The target is acylphosphatase from Methanolobus.

Target sequence: MKKRAEIIIHGRVQKAGFRDFIDEIAFDLDLNGRVRNLDDGTVQVICEGEDSSITILLEKVNITQYPIKVMSIDVVYKEPTGEYSTFDIIREEDLKEAMYEKIDTMVMHLRGICLSP

Starting nanobody, numbered sequentially along the chain: QVQLQESGGGLVAAGGSLRLSCAASGNTFNINVMGWYRQAPGKERELVASITTGGIRVYADSVKGRFTISRDNAKNTVYLAMASLKPEDTAVYYCAAEDRKVDIIRLAYEEYYDYWGQGTQVTVSS

All structures and binding outcomes here are computed predictions, and none has been tested by experiment.

## Variant 1: I104P

What happens when I104P puts a rigid proline into the binder's CDR3 loop?

Result: Predicted binding is about the same, so the parent sequence stays. Ile104 rests against the target's helical Thr55, whereas proline finds no steady partner. Binder Ala108 also loses target Tyr77, and binder Tyr109 loses target Asp51. These losses leave the even outcome unexplained.

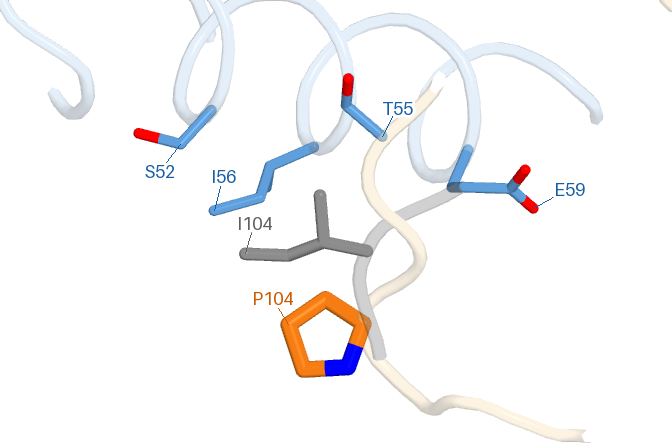
I104P near target Thr55 and Glu59, with the old side chain gray, the new one orange and target residues blue. Each close-up shows one of several predicted models, with close polar atoms joined by dashes; the text counts only contacts that most of the models share.

## Variant 2: Y59I

How does CDR2 respond when Y59I trades an aromatic ring for a branched chain?

Result: Computed binding holds level, and the swap is dropped. Isoleucine gives up tyrosine's packing against target Asp74 but keeps the backbone hydrogen bond to target Val75. The main chain probably matters more here than the ring.

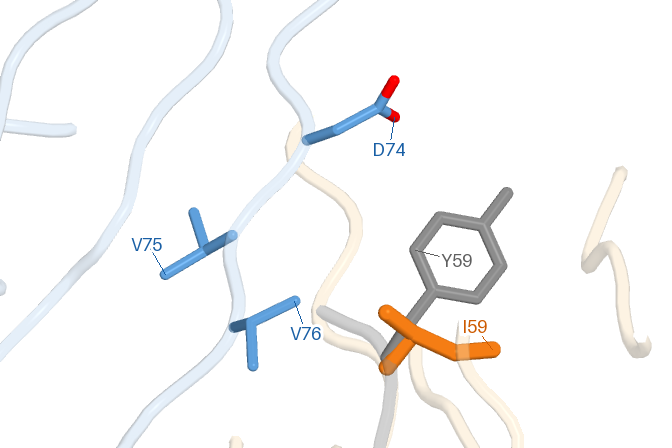
Y59I beside target Asp74, Val75 and Val76.

## Variant 3: I56L+R106G

What follows from I56L+R106G, which reshapes a CDR2 side chain and removes one in CDR3?

Result: Predicted affinity falls steeply, and neither swap is kept. In the parent sequence, binder Ile56 nestles against target Leu58 and Ile73, while Arg106 forms a salt bridge with target Asp51. The variant cannot be placed reliably on the target. A poorer hydrophobic fit or a looser loop could be responsible.

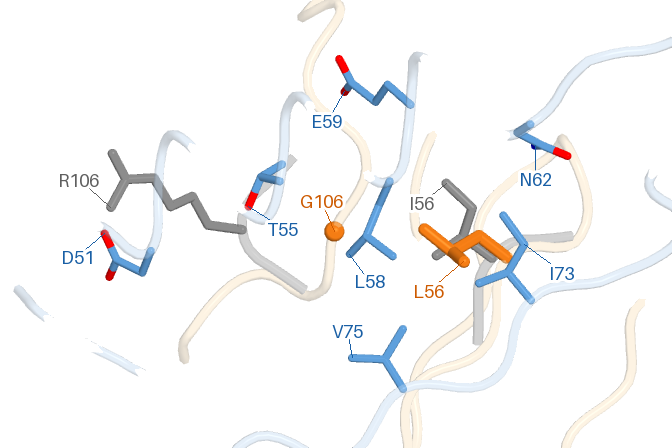
I56L+R106G laid onto the earlier design's pose, near target Asp51, Leu58 and Ile73.

## Variant 4: D103G+Y109A

How does CDR3 fare with two smaller residues in D103G+Y109A?

Result: The pair comes out far behind in the prediction and is discarded. Asp103 has no stable target contact, but Tyr109 both packs against and hydrogen-bonds to target Asp51, which alanine's methyl group cannot reproduce. With no trustworthy binding pose, the tyrosine is the likelier cause, though glycine could also unsettle the loop.

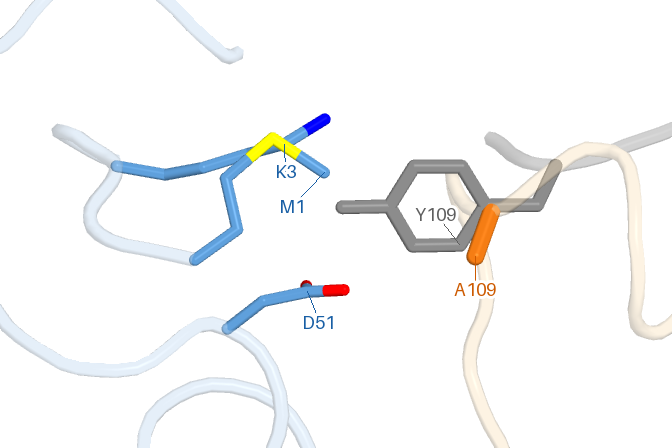
Y109A with target Met1, Lys3 and Asp51.

## Variant 5: V102G

What does removing a CDR3 side chain through V102G do?

Result: Predicted binding is stronger, and this variant becomes the parent sequence. Neither valine nor glycine touches the target consistently, so contacts do not explain the gain. Glycine may let the loop bend more comfortably.

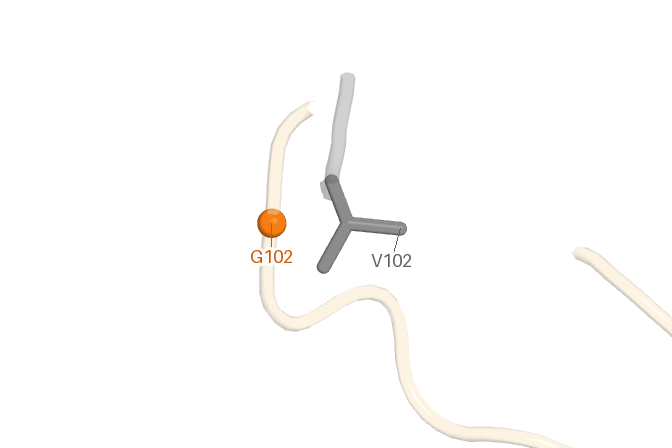
V102G, with no target residue close enough to be drawn.

## Variant 6: R57K

What happens when R57K exchanges one positive residue for another in CDR2?

Result: Computed binding goes down sharply, so Arg57 stays. Its backbone pairs with Ile73 and Val75 in a target strand, and it adds a hydrogen bond to Ser72 and a salt bridge to Asp74. The lysine variant has no dependable pose. Charge alone seems insufficient, perhaps because arginine's broad, flat tip can engage two partners at once.

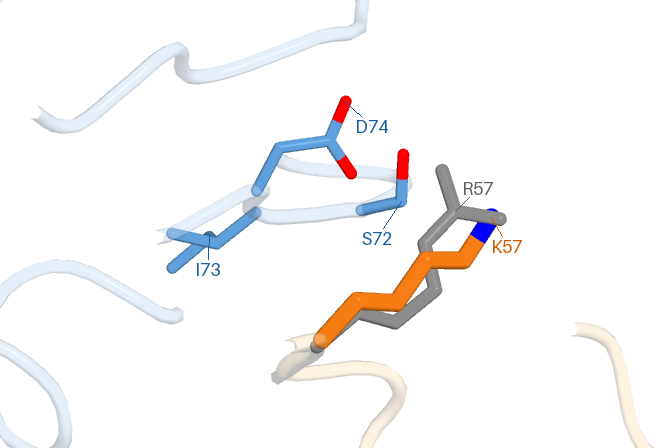
R57K beside target Ser72, Ile73 and Asp74.

## Variant 7: G55N

What comes of adding a polar side chain to CDR2 with G55N?

Result: Predicted affinity rises greatly, and Asn55 joins the parent sequence. Glycine offers only a backbone hydrogen bond to target Ile73. Asparagine keeps it, packs against target Ser72 and hydrogen-bonds to the backbone of target Met71. Its short amide appears well suited to the exposed backbone along this strand.

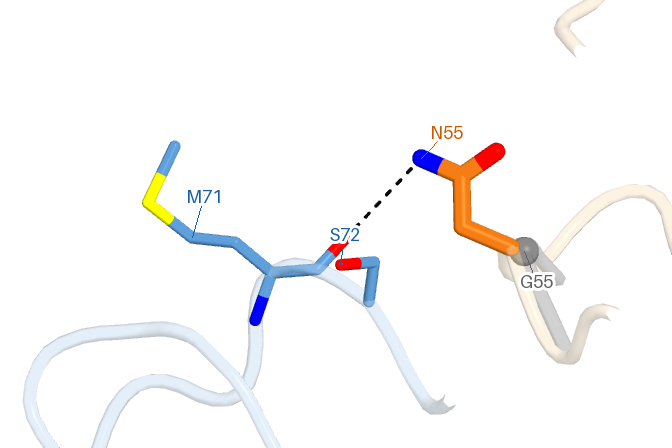
G55N beside target Met71 and Ser72.

## Variant 8: R106Y

How does R106Y, a switch from charged to aromatic in CDR3, affect the design?

Result: The prediction is essentially unchanged, and the swap is left behind. In the current parent sequence, Arg106 only grazes target Ser52, and tyrosine makes no lasting contact. The starting design's salt bridge from this position therefore looks dispensable.

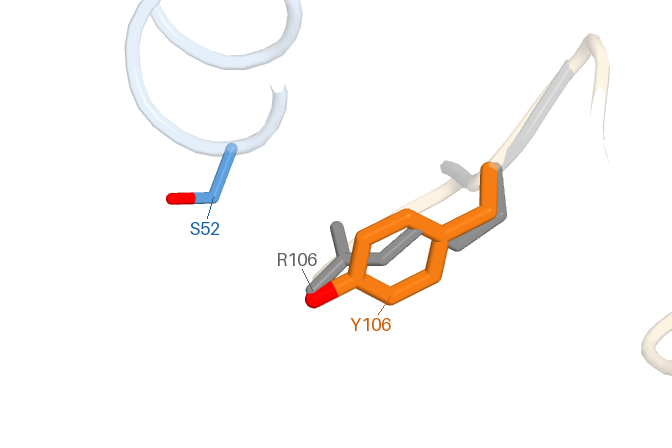
R106Y near target Ser52.

## Variant 9: I104R

What if I104R brings a positive charge into CDR3?

Result: The swap is expected neither to help nor to hurt, and is not adopted. Arginine loses isoleucine's packing on target Thr55 and forms no steady salt bridge, although target Glu59 is nearby. As with proline earlier, that packing seems to count for little.

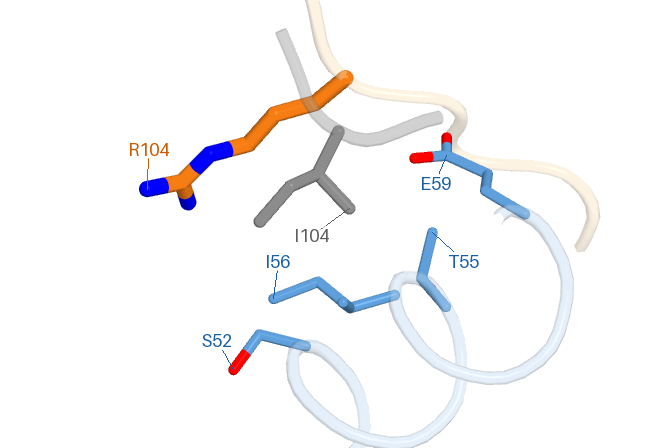
I104R near target Ser52, Thr55 and Glu59.

## Variant 10: N55P+Y109I

What is the effect of N55P+Y109I, which places nonpolar residues in CDR2 and CDR3?

Result: Predicted binding is much weaker, so the parent sequence stands. Pro55 touches target Asn62 and Ser72 and retains the backbone bond to Ile73, but loses the bond to Met71. Ile109 packs against target Asp51 where tyrosine made a hydrogen bond.

Elsewhere, binder Gly54 loses its bond to target Asn62 and Tyr59 leaves target Asp74, while binder Asp61 and Arg106 gain packing on target Lys78 and Ser52, respectively. Extra packing apparently cannot replace the hydrogen bonds, though neither swap is isolated.

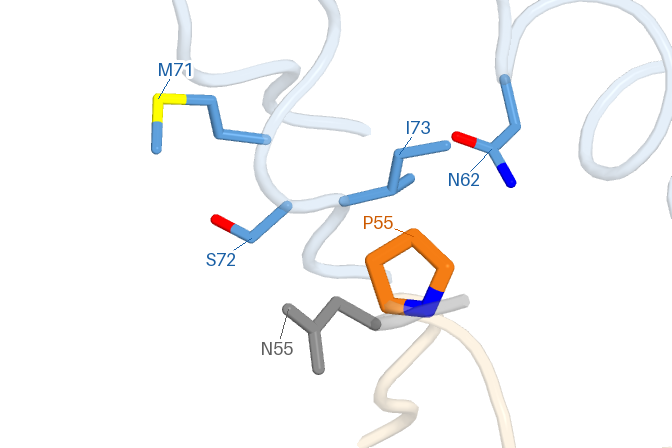
N55P among target Asn62, Met71, Ser72 and Ile73.

## Variant 11: N55G+I105L

How does N55G+I105L fare, restoring the CDR2 glycine and putting leucine in CDR3?

Result: Computed binding drops a long way, and both swaps are set aside. Glycine keeps the bond to target Ile73 but forfeits Met71 and Ser72. Leu105 moves a backbone hydrogen bond from target Thr55 to Glu59 and packs there too. Given variant 7, losing asparagine probably explains much of the fall.

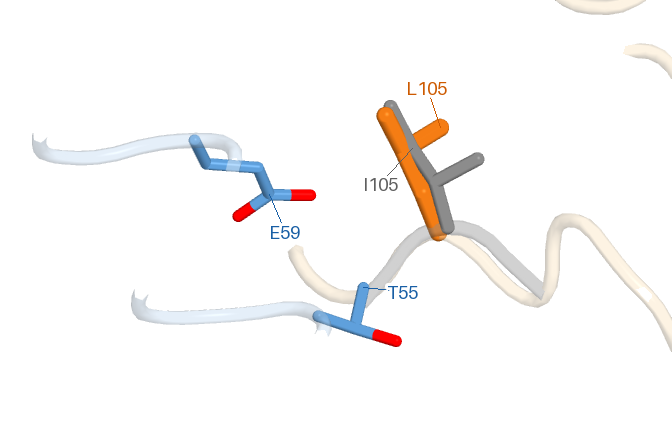
I105L beside target Thr55 and Glu59.

## Variant 12: N55D+R57W

What happens when N55D+R57W gives CDR2 an acid and a bulky ring?

Result: This pair is expected to hurt badly and is not kept. No reliable pose emerges. Aspartate lacks the amide donor that asparagine likely offers target Met71, and tryptophan cannot form arginine's salt bridge with target Asp74. The loop also becomes more negative beside that acidic residue. Either swap could be at fault.

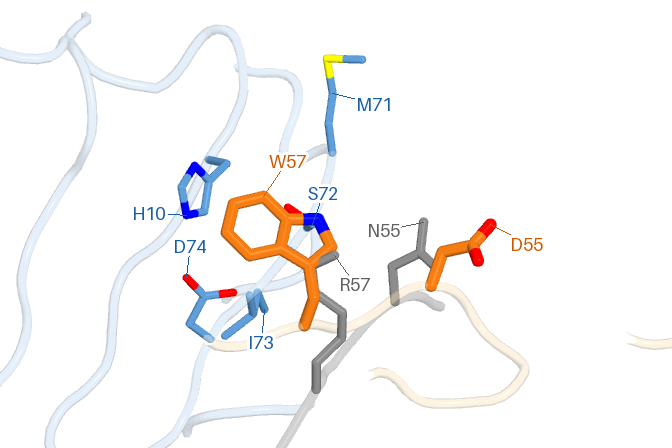
N55D+R57W near target Met71, Ser72, Ile73 and Asp74.

## Variant 13: I104P+A108I

What does I104P+A108I do, pairing proline with a larger hydrophobic residue in CDR3?

Result: The variant comes out ahead in the prediction and becomes the parent sequence. Pro104 again gives up target Thr55. Ile108, however, packs against target Tyr77, where alanine now has no steady contact. Since I104P alone was neutral in an earlier background, this nonpolar contact with the ring is a plausible, unproven source of the gain.

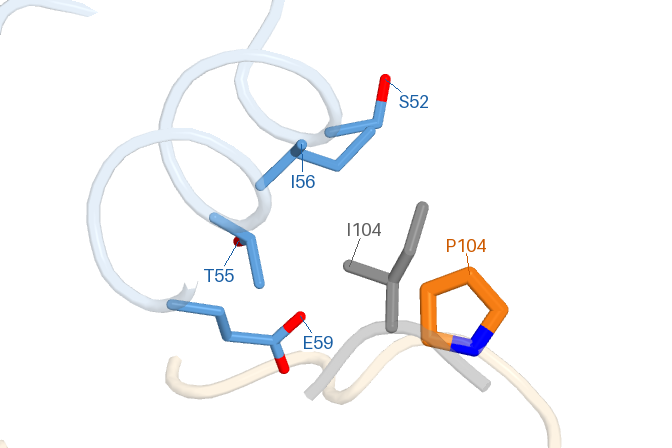
I104P near target Ser52, Thr55 and Glu59.

## Variant 14: I105P

How does a second consecutive proline, I105P, sit in CDR3?

Result: Predicted affinity stays about level, and Ile105 is retained. Isoleucine lies against target Glu59, while proline touches both Glu59 and Thr55. Wider contact with this helix brings no evident benefit.

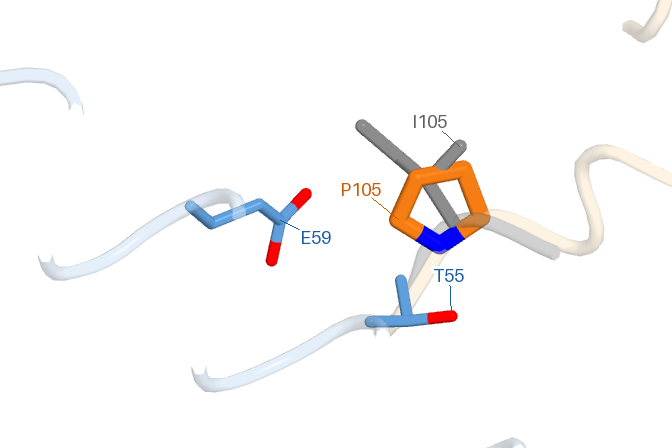
I105P beside target Thr55 and Glu59.

## Variant 15: Y59W

What follows when Y59W enlarges an aromatic side chain in CDR2?

Result: Predicted binding is weaker, so Tyr59 remains. Tryptophan preserves the backbone bond to target Val75 and adds packing on Asp74, which tyrosine lacks in this parent sequence. The contacts do not account for the decline, though the larger ring may crowd its neighbors.

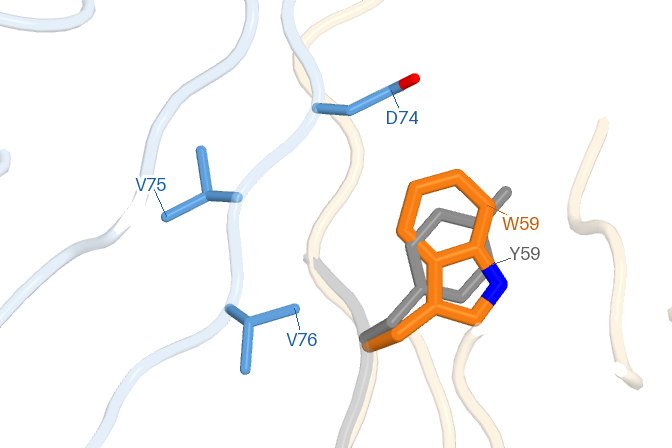
Y59W beside target Asp74, Val75 and Val76.

## Variant 16: I105R+R106P

What if I105R+R106P moves CDR3's arginine back one place and puts proline after it?

Result: Computed binding goes up, and both swaps are carried forward. Arg105 only brushes target Thr55, giving up isoleucine's packing on Glu59, which binder Pro104 now takes over. Pro106 rests against target Asp51, replacing the salt bridge that arginine makes in this parent sequence. A stiffer loop may fit the helix better, but the two contributions cannot be separated.

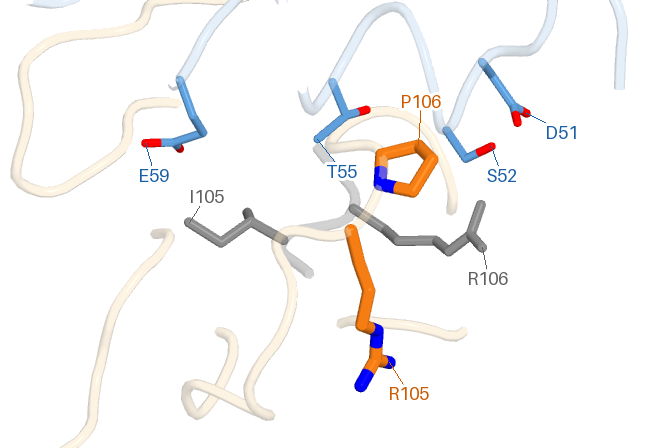
I105R+R106P near target Asp51, Ser52, Thr55 and Glu59.

## The resulting design

The best design overall carries G55N+V102G+I104P+I105R+R106P+A108I. Its predicted binding is far stronger than the starting nanobody's, and its interface is modelled with confidence.

Final sequence: QVQLQESGGGLVAAGGSLRLSCAASGNTFNINVMGWYRQAPGKERELVASITTGNIRVYADSVKGRFTISRDNAKNTVYLAMASLKPEDTAVYYCAAEDRKGDPRPLIYEEYYDYWGQGTQVTVSS

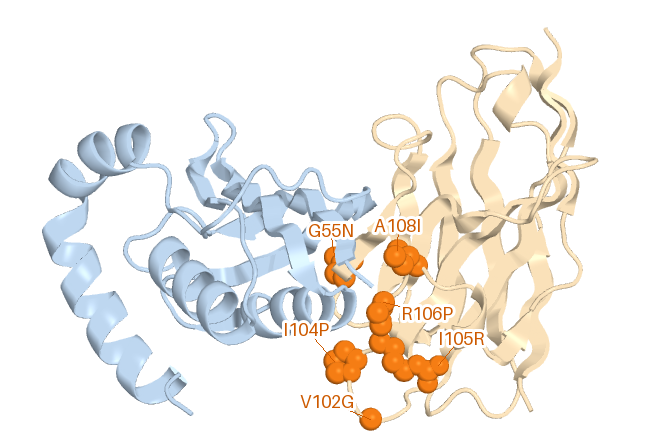
The whole final complex, with the target pale blue, the binder pale orange and side chains that differ from the start as orange spheres.

## What this target wants

The predictions favor a binder whose CDR2 pairs, backbone to backbone, with the target strand at Ile73 and Val75. The clearest preferences are asparagine at binder position 55, reaching target Met71, and arginine at 57, facing target Asp74. Binder Ile56 supplies hydrophobic contact with target Leu58 and Ile73, and position 59 accepts tyrosine or isoleucine. Untested supporting contacts include binder Gly54 with target Asn62, Val58 with target Tyr77, and salt bridges from framework Asp61 and Lys64 to target Lys78 and Asp74, respectively.

In CDR3, the predictions favor glycine at 102 and, with less certainty, a hydrophobic residue at 108 against target Tyr77 and Lys3, plus Tyr109 hydrogen-bonded to target Asp51. Positions 104 to 106 are more permissive, with Pro-Arg-Pro faring best.

They argue against lysine at 57, tryptophan at 59 and the I56L+R106G combination. Replacing Asn55 or Tyr109 also looks risky, although those losses always came alongside a second swap.